Side-chain variation in a minibinder against a MerR family regulator

The surface that the binder covers is a largely helical patch of a MerR family DNA-binding transcriptional regulator from Bacteroidota, where aromatic and aliphatic side chains lie among basic ones. The binder is a helical miniprotein of 91 residues. All structures and binding outcomes described here are computed predictions, not measurements.

Target sequence: MKYLINQLSKATEIPIGTIRFYEKSGLIAGEKDEKIKSNNYTYYSEEVIEKLDFIKEAKSVGFTLAEIKDCMDAWFEDRLNTEDKIKLMDDKIAQINAKIEEMQQLKEKLAYAKEVIRNGEC

Starting binder sequence: SIEEEMKDDKGSPEAKQRLMDFIDFFKDEITDLMENNPVSKEISKKLKEIKKELQKVKKDVEKNKGSLKDLMKKVDKLMDEFAAIRKEYAQ

In silico complex, binder last:
Amino acid sequence: MKYLINQLSKATEIPIGTIRFYEKSGLIAGEKDEKIKSNNYTYYSEEVIEKLDFIKEAKSVGFTLAEIKDCMDAWFEDRLNTEDKIKLMDDKIAQINAKIEEMQQLKEKLAYAKEVIRNGEC
Amino acid sequence: SIEEEMKDDKGSPEAKQRLMDFIDFFKDEITDLMENNPVSKEISKKLKEIKKELQKVKKDVEKNKGSLKDLMKKVDKLMDEFAAIRKEYAQ
């Protein structure tokens, strides 16, 4: 089944502009149908819907588009086993934990700065 | 293709909102690239200029300055510039 970009947008609930952005970024690709020379439309396969849904899900849990691009080909070409996929999740969880620690340290620095300011006021 | 789907040049409230939302998304993606990757000073300057131009377009949309079709074309051009920078950055 071949789809137009507005059909992709409807199926994935991703705005057309964002789908074009992903295409220009190399995350998805469509093709011109040379048999239909009367229009300049790009057509997309069913697999592109799956890729767009994958991008949407990965972004929702904090993956960047760069990280998604790095793993998406291997994921969709069945080159990642279950343990490989779990490792991707564990690595992201570790990144999130590191951010939590960093934010806690920033909070402590501000608390200390408040005490310095108070002590300087007499 | 986005341009071809916008047959009405009047700038309906929905079309304006979609363009402004996309501009915000695009600015966020530029920021994510800069924060998560070491980029050269030259590339950083180009990316900051794209963000600045996007913000200017967003303000023009909010104030109804110019046709929505022309503003969408400006955003499309900025996407092409960004794609070219990403291609250069990737190698």
């Amino acid at each position: 089944m071949k789809y137009l970009i507005n059909q992709l947008s409807k199926a994935t609930e991703i705005p057309i502009g964002t789908i074009r952005f992903y295409e220009k970024s190399g995350l998805i690709a469509g093709e011109k149908d040379e048999k239909i020379k009367s229009n300049n439309y790009t057509y997309y396969s069913e697999e592109v819907i799956e890729k767009l849904d994958f991008i949407k899900e990965a972004k929702s849990v904090g993956f960047t588009l760069a990280e998604i691009k790095d793993c998406m080909d291997a994921w969709f070409e069945d080159r990642l086993n279950t343990e490989d996929k779990i490792k991707l999740m564990d690595d992201k969880i570790a990144q999130i934990n590191a951010k939590i620690e960093e934010m806690q340290q920033l909070k402590e620095k501000l608390a200390y700065a408040k005490e310095v300011i108070r002590n300087g006021e007499c | 293709s986005i341009e071809e789907e916008m047959k009405d040049d009047k700038g309906s409230p929905e079309a304006k909102q979609r363009l402004m939302d996309f501009i915000d998304f695009f600015k966020d993606e530029i920021t994510d690239l800069m924060e998560n990757n070491p980029v050269s000073k030259e590339i950083s300057k180009k990316l900051k200029e794209i963000k600045k131009e996007l913000q200017k377009v967003k303000k023009d949309v909010e104030k109804n300055k110019g046709s929505l079709k022309d503003l969408m074309k400006k955003v499309d051009k900025l996407m092409d510039e960004f794609a070219a920078i990403r291609k250069e950055y990737a190698q």

The patch comprises target residues I16, G17, T18, R20, F21, Y22, K24 and S25, together with K59 and L65 from further along the chain. The starting binder meets it with F22, F25, F26 and E29 on helix 2, with D76, M79, D80, F82 and R86 on helix 4, and with I2 on helix 1. Each round makes a swap in the binder and compares the result with the baseline, the best design up to that point.

Round 1. F25->M is predicted to weaken binding greatly. In the baseline, this helix 2 phenylalanine lies against target T18, F21 and Y22, whereas the methionine variant cannot be placed reliably on the target. Methionine is hydrophobic but flexible, and probably cannot reproduce the flat face that a ring offers to aromatic neighbours. The binder keeps F25.

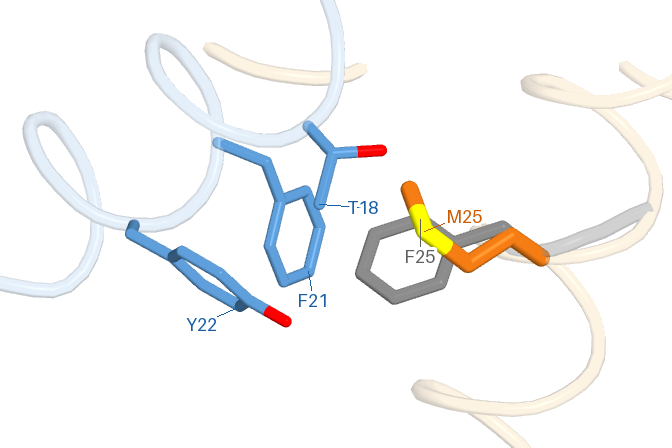
F25->M overlaid on the baseline pose, with the old side chain in gray, the new one in orange and target T18, F21 and Y22 in blue. Here and below, any dashes link polar atoms that lie close in one sampled model; the description keeps to bonds found in a majority of the models.

Round 2. With F26->Y, computed binding goes down sharply. Binder F26, also on helix 2, rests against target F21, and adding a hydroxyl leaves the complex without a dependable arrangement. The site may lack room for a longer side chain, or a partner for a buried polar group. The swap is discarded.

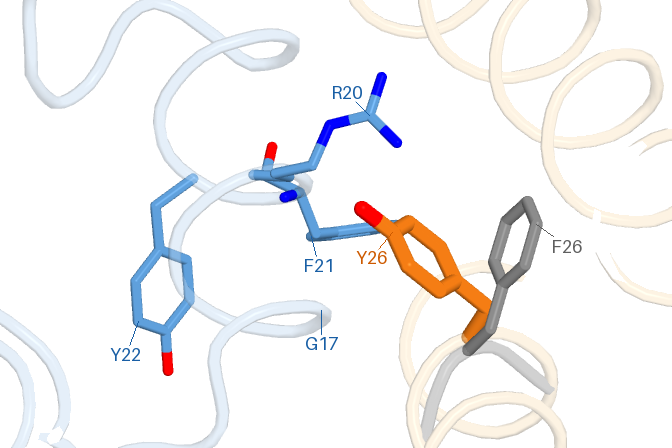
F26->Y overlaid on the baseline pose, with target G17, R20, F21 and Y22.

Round 3. E29->W is predicted to be strongly deleterious. The helix 2 glutamate forms a salt bridge with target K59 and touches target F21 and L65; the variant has no well-defined binding mode. Tryptophan removes the charge and adds considerable bulk, and either change could be responsible. The baseline stands.

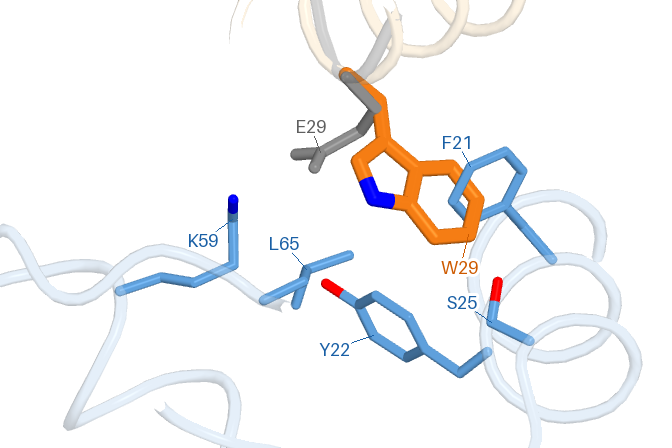
E29->W superimposed on the baseline pose, with target F21, Y22, S25, K59 and L65.

Round 4. D80->Q is expected to reduce affinity substantially. On helix 4, D80 makes a salt bridge with target K24. Glutamine can form hydrogen bonds but carries no charge, and the uncertain placement of this variant suggests that the ion pair helps to locate the helix. D80 is retained.

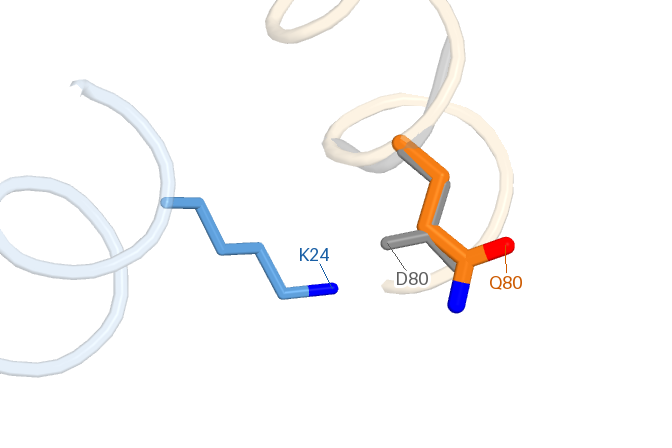
D80->Q overlaid on the baseline pose, beside target K24.

Round 5. E29->K is predicted to diminish binding severely. The swap puts a positive charge where helix 2 had paired with target K59, and no credible complex emerges. Repulsion is a plausible cause, although the loss of the carboxylate, shared with the tryptophan variant, may be enough. The glutamate stays.

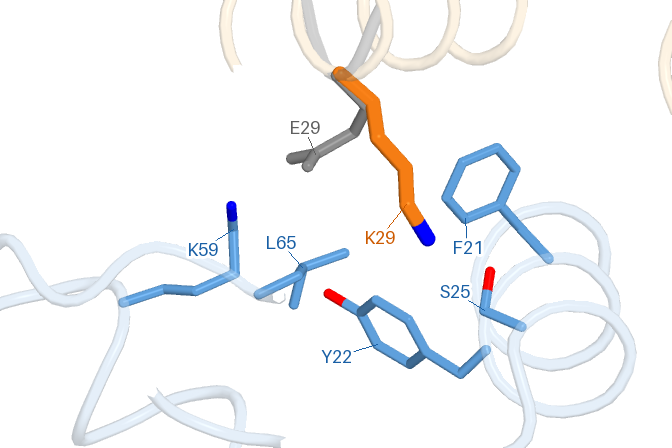
E29->K superimposed on the baseline pose, with target F21, Y22, S25, K59 and L65.

Round 6. Computed binding goes down steeply with D80->K. A lysine replaces the acidic partner of target K24, and the binder's position becomes unresolved. Taken with the glutamine result, this implies that helix 4 needs a negative charge here and that polarity alone is insufficient. The starting design remains the baseline.

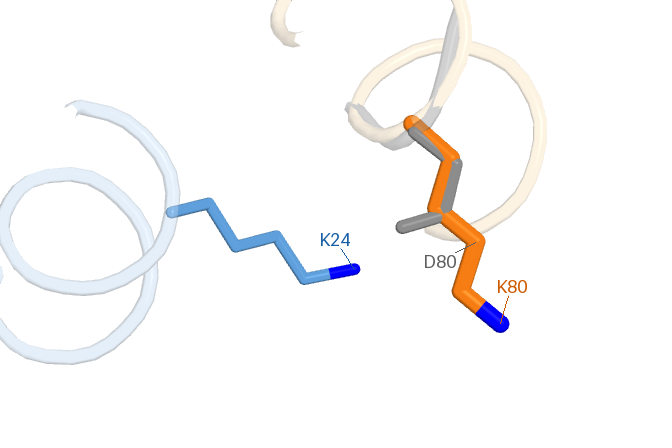
D80->K overlaid on the baseline pose, beside target K24.

Round 7. D32->E is predicted to strengthen binding. Aspartate at this helix 2 position makes no persistent contact with the target. Glutamate forms a salt bridge with target K59, lies against T64 in a target loop, and accepts a hydrogen bond from the backbone of target L65. Since the charge is unchanged, the gain probably comes from the reach of the additional methylene. The E32 variant becomes the baseline.

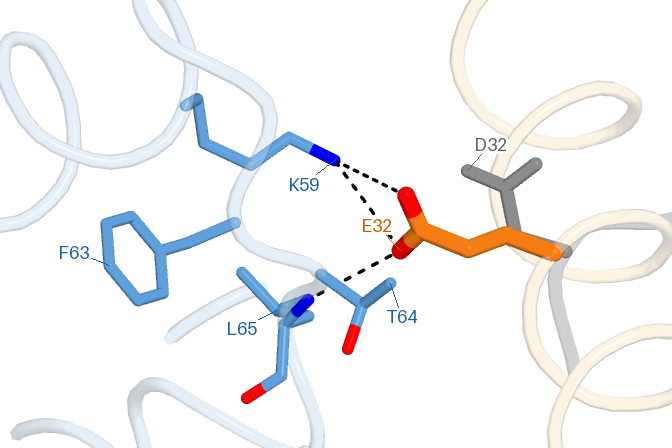
D32->E, shown with target K59, F63, T64 and L65.

Round 8. M79->W is predicted to be highly deleterious. The helix 4 methionine fits against target F21 and K24, but with tryptophan the model finds no trustworthy docking. A rigid indole is probably too large for a space that a slender, flexible chain can occupy. M79 is kept.

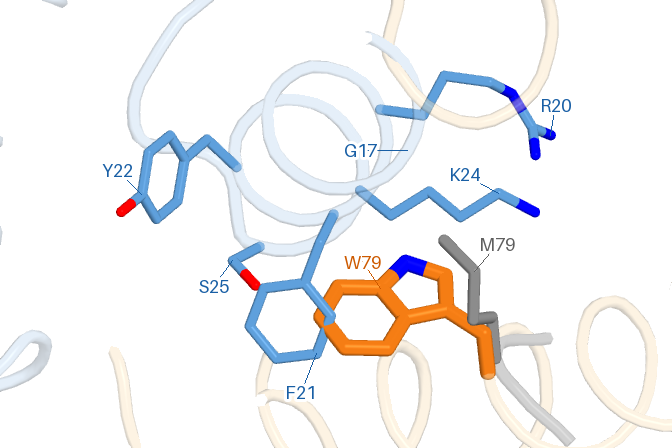
M79->W overlaid on the baseline pose, with target G17, R20, F21, Y22, K24 and S25.

Round 9. D80->V is expected to reduce affinity greatly. Valine cannot maintain the salt bridge to target K24, and the variant's orientation is poorly determined. Its branched side chain is also unfavorable in a helix, but the missing negative charge is the simplest explanation common to glutamine, lysine and valine. The baseline is unchanged.

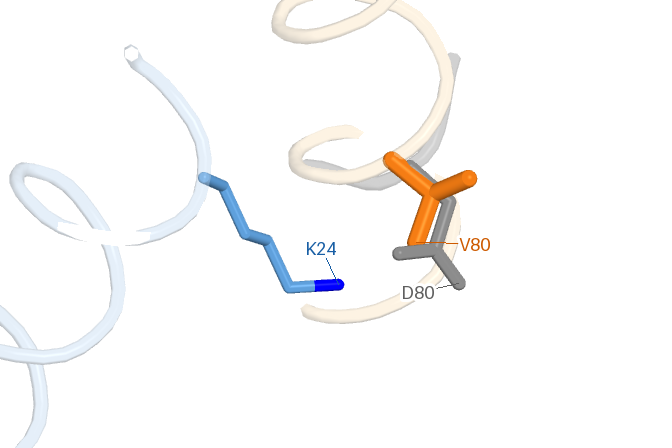
D80->V superimposed on the baseline pose, beside target K24.

Round 10. After E32->H, computed binding goes down. Histidine makes no lasting contact with the target, giving up the glutamate's interactions with target K59, T64 and L65. A mostly neutral ring and the shorter aspartate both fall behind, so this position appears to need charge and length together. E32 stays in place.

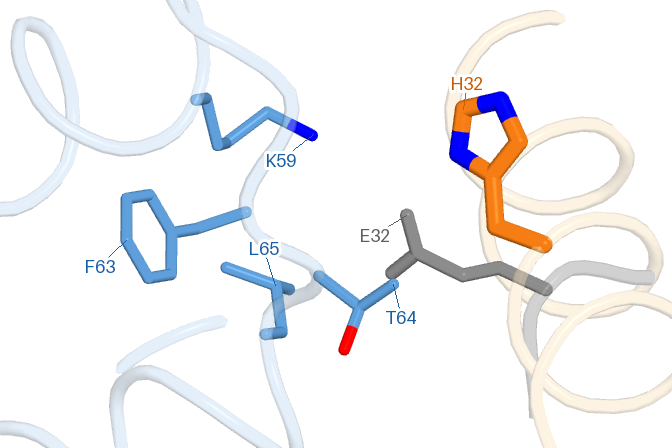
E32->H, shown with target K59, F63, T64 and L65.

Round 11. F25->Y is predicted to diminish binding sharply. The aromatic ring that meets target T18, F21 and Y22 is preserved, yet the variant cannot be positioned with confidence. The hydroxyl may crowd the site or be costly to bury. Together with the methionine result, this points to a close fit around phenylalanine, which is retained.

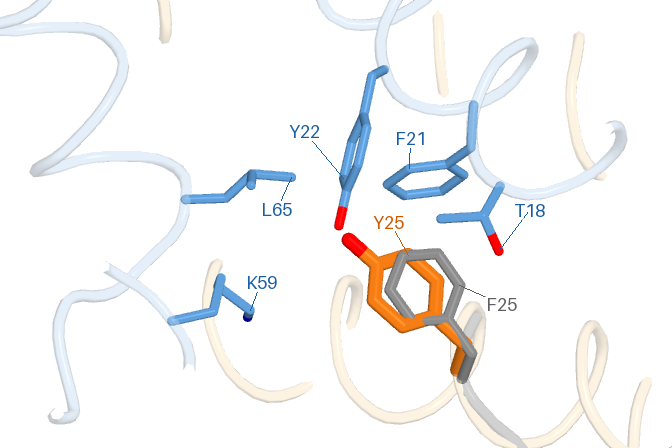
F25->Y overlaid on the baseline pose, with target T18, F21, Y22, K59 and L65.

Round 12. R86->A is predicted to weaken binding by a wide margin. Arginine extends from helix 4 to form a hydrogen bond with target S25, and its truncation leaves no reliable model of the complex. Alanine removes bulk, charge and hydrogen bonding at once, so the loss cannot be assigned to that bond alone. The swap is not adopted.

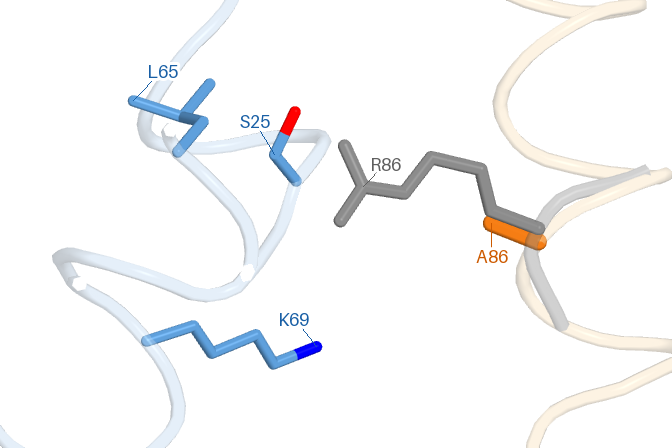
R86->A superimposed on the baseline pose, with target S25, L65 and K69.

Round 13. F26->L is predicted to boost binding. Leucine touches target F21 as phenylalanine did, but the surrounding contacts change. On helix 4, A83 and R86 now meet target F21, and D80 lies more closely against target K24. On helix 2, F22 loses contact with target T18 and F21, and E29 with target F21. The smaller nonpolar side chain may let helix 4 settle around the target's ring, which would also fit the poor result with tyrosine. L26 joins E32 in the baseline.

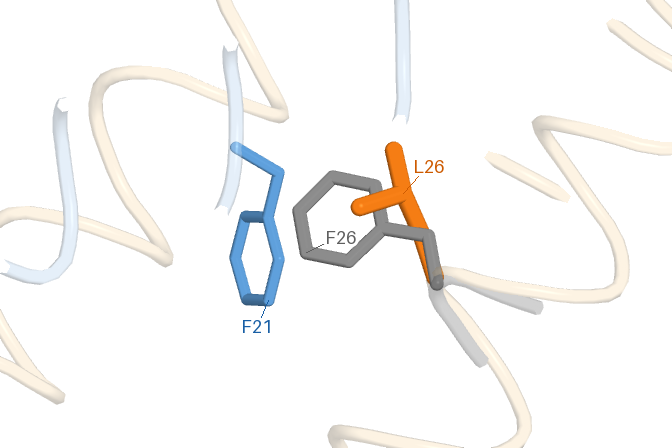
F26->L, shown beside target F21.

Round 14. With E29->Y, computed binding goes down drastically. In the current baseline, E29 pairs with target K59 and touches target L65, while the tyrosine variant has no clear placement. Tryptophan, lysine and tyrosine all lack the carboxylate, which seems necessary even with binder E32 engaging the same lysine. E29 remains.

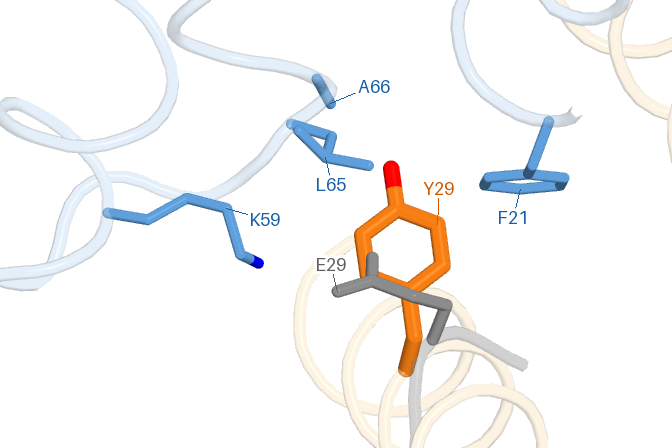
E29->Y overlaid on the baseline pose, with target F21, K59, L65 and A66.

Round 15. I2->L is predicted to be neutral. In this baseline the helix 1 isoleucine only grazes target R20, and leucine makes a similarly faint contact with target G17. The position appears too peripheral for the difference in branching to matter. The baseline keeps I2.

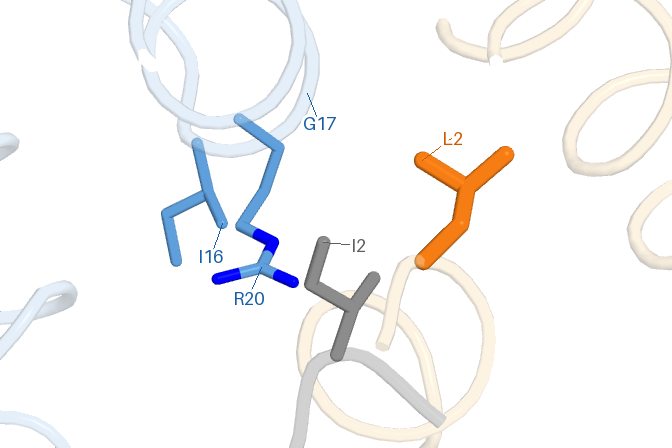
I2->L, shown with target I16, G17 and R20.

Round 16. E5->I leaves computed binding essentially unchanged. Both side chains reach from helix 1 to target I16. A hydrophobic residue might seem the better partner, but the aliphatic part of glutamate may already supply what this contact can offer. The swap is not carried forward.

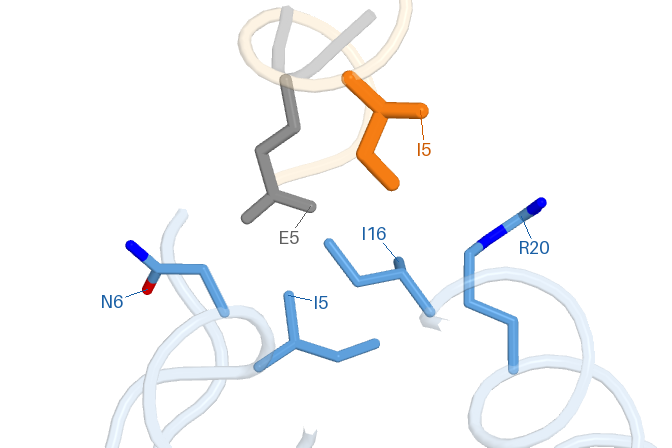
Binder E5->I, shown with the target's own I5, N6, I16 and R20.

Round 17. M79->V is expected to reduce affinity. Methionine now lies against target R20, F21 and K24, whereas valine only brushes F21 and K24. Valine is probably too short, as tryptophan is probably too bulky, which suggests that this helix 4 site suits a long, narrow side chain. Methionine is retained.

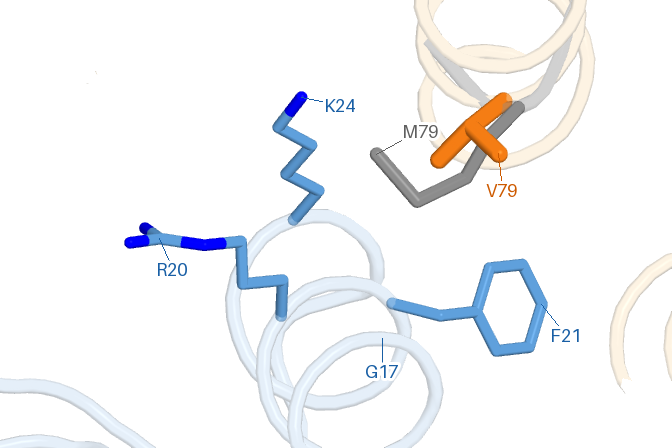
M79->V, shown with target G17, R20, F21 and K24.

Round 18. R86->F is expected to enhance affinity. The baseline arginine contacts target F21, S25 and L65. Phenylalanine gives up F21, keeps S25 and L65, and extends to target A66 and K69. Its ring plausibly suits the nonpolar surface formed by leucine, alanine and the lysine stem. Read alongside round 12, this suggests that the position depends more on bulk than on charge or hydrogen bonding. F86 enters the baseline.

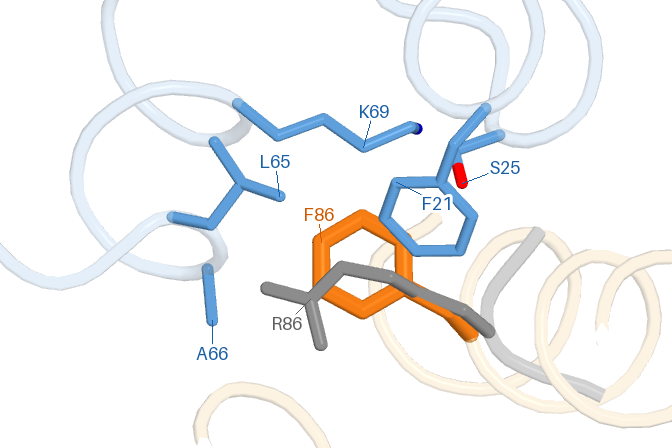
R86->F, shown with target F21, S25, L65, A66 and K69.

Round 19. K87->A is predicted to be strongly deleterious. The helix 4 lysine leans on target S25, while alanine has no stable contact. The binder also shifts, so that its E32 loses the hydrogen bond to the backbone of target L65 and its A83 parts from target F21. K87 may therefore help to hold an orientation on which both helices depend. The swap is rejected.

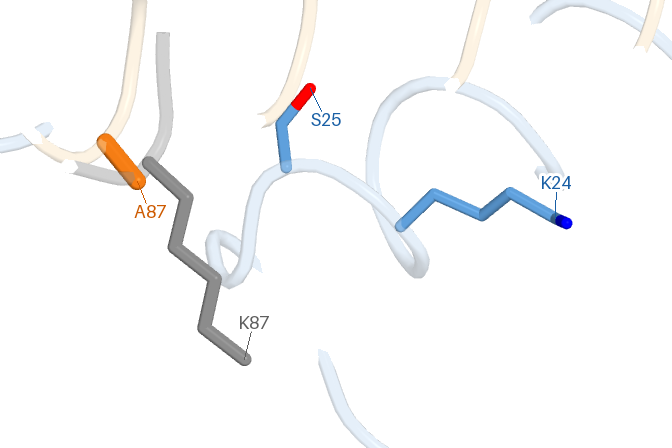
K87->A, shown with target K24 and S25.

The best design overall carries F26->L + D32->E + R86->F. It is predicted to bind far more strongly than the starting design, and its interface is modelled with confidence.

Final binder sequence: SIEEEMKDDKGSPEAKQRLMDFIDFLKDEITELMENNPVSKEISKKLKEIKKELQKVKKDVEKNKGSLKDLMKKVDKLMDEFAAIFKEYAQ

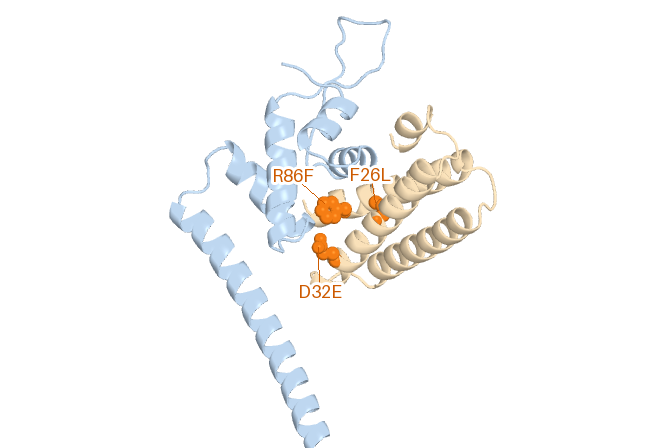
The whole final complex, with the target in pale blue, the binder in pale orange and the side chains changed by F26->L + D32->E + R86->F as orange spheres.

The predictions favor a binder that surrounds target F21 with closely fitted nonpolar side chains, supplied here by F25 and L26 on helix 2 and by M79, F82 and A83 on helix 4. Among the residues tried, binder position 25 prefers phenylalanine, position 26 leucine over an aromatic ring, and position 79 the long, flexible methionine. Position 86 does best with a large hydrophobic ring facing target S25, L65, A66 and K69, and position 87 with a side chain that reaches target S25, as lysine does. The roles of binder F82 and A83 are inferred from contacts alone.

Around this core, the predictions favor acids opposite the target's lysines: binder D80 for target K24, and binder E29 and E32 for target K59, with position 32 long enough to reach the backbone of target L65. The swaps tried on helix 1 make little computed difference. The changes to avoid, on these predictions, are neutralizing or reversing those acids, adding a hydroxyl at binder position 25 or 26, removing the ring at 25, enlarging or shortening residue 79, and trimming residue 86 or 87 to alanine.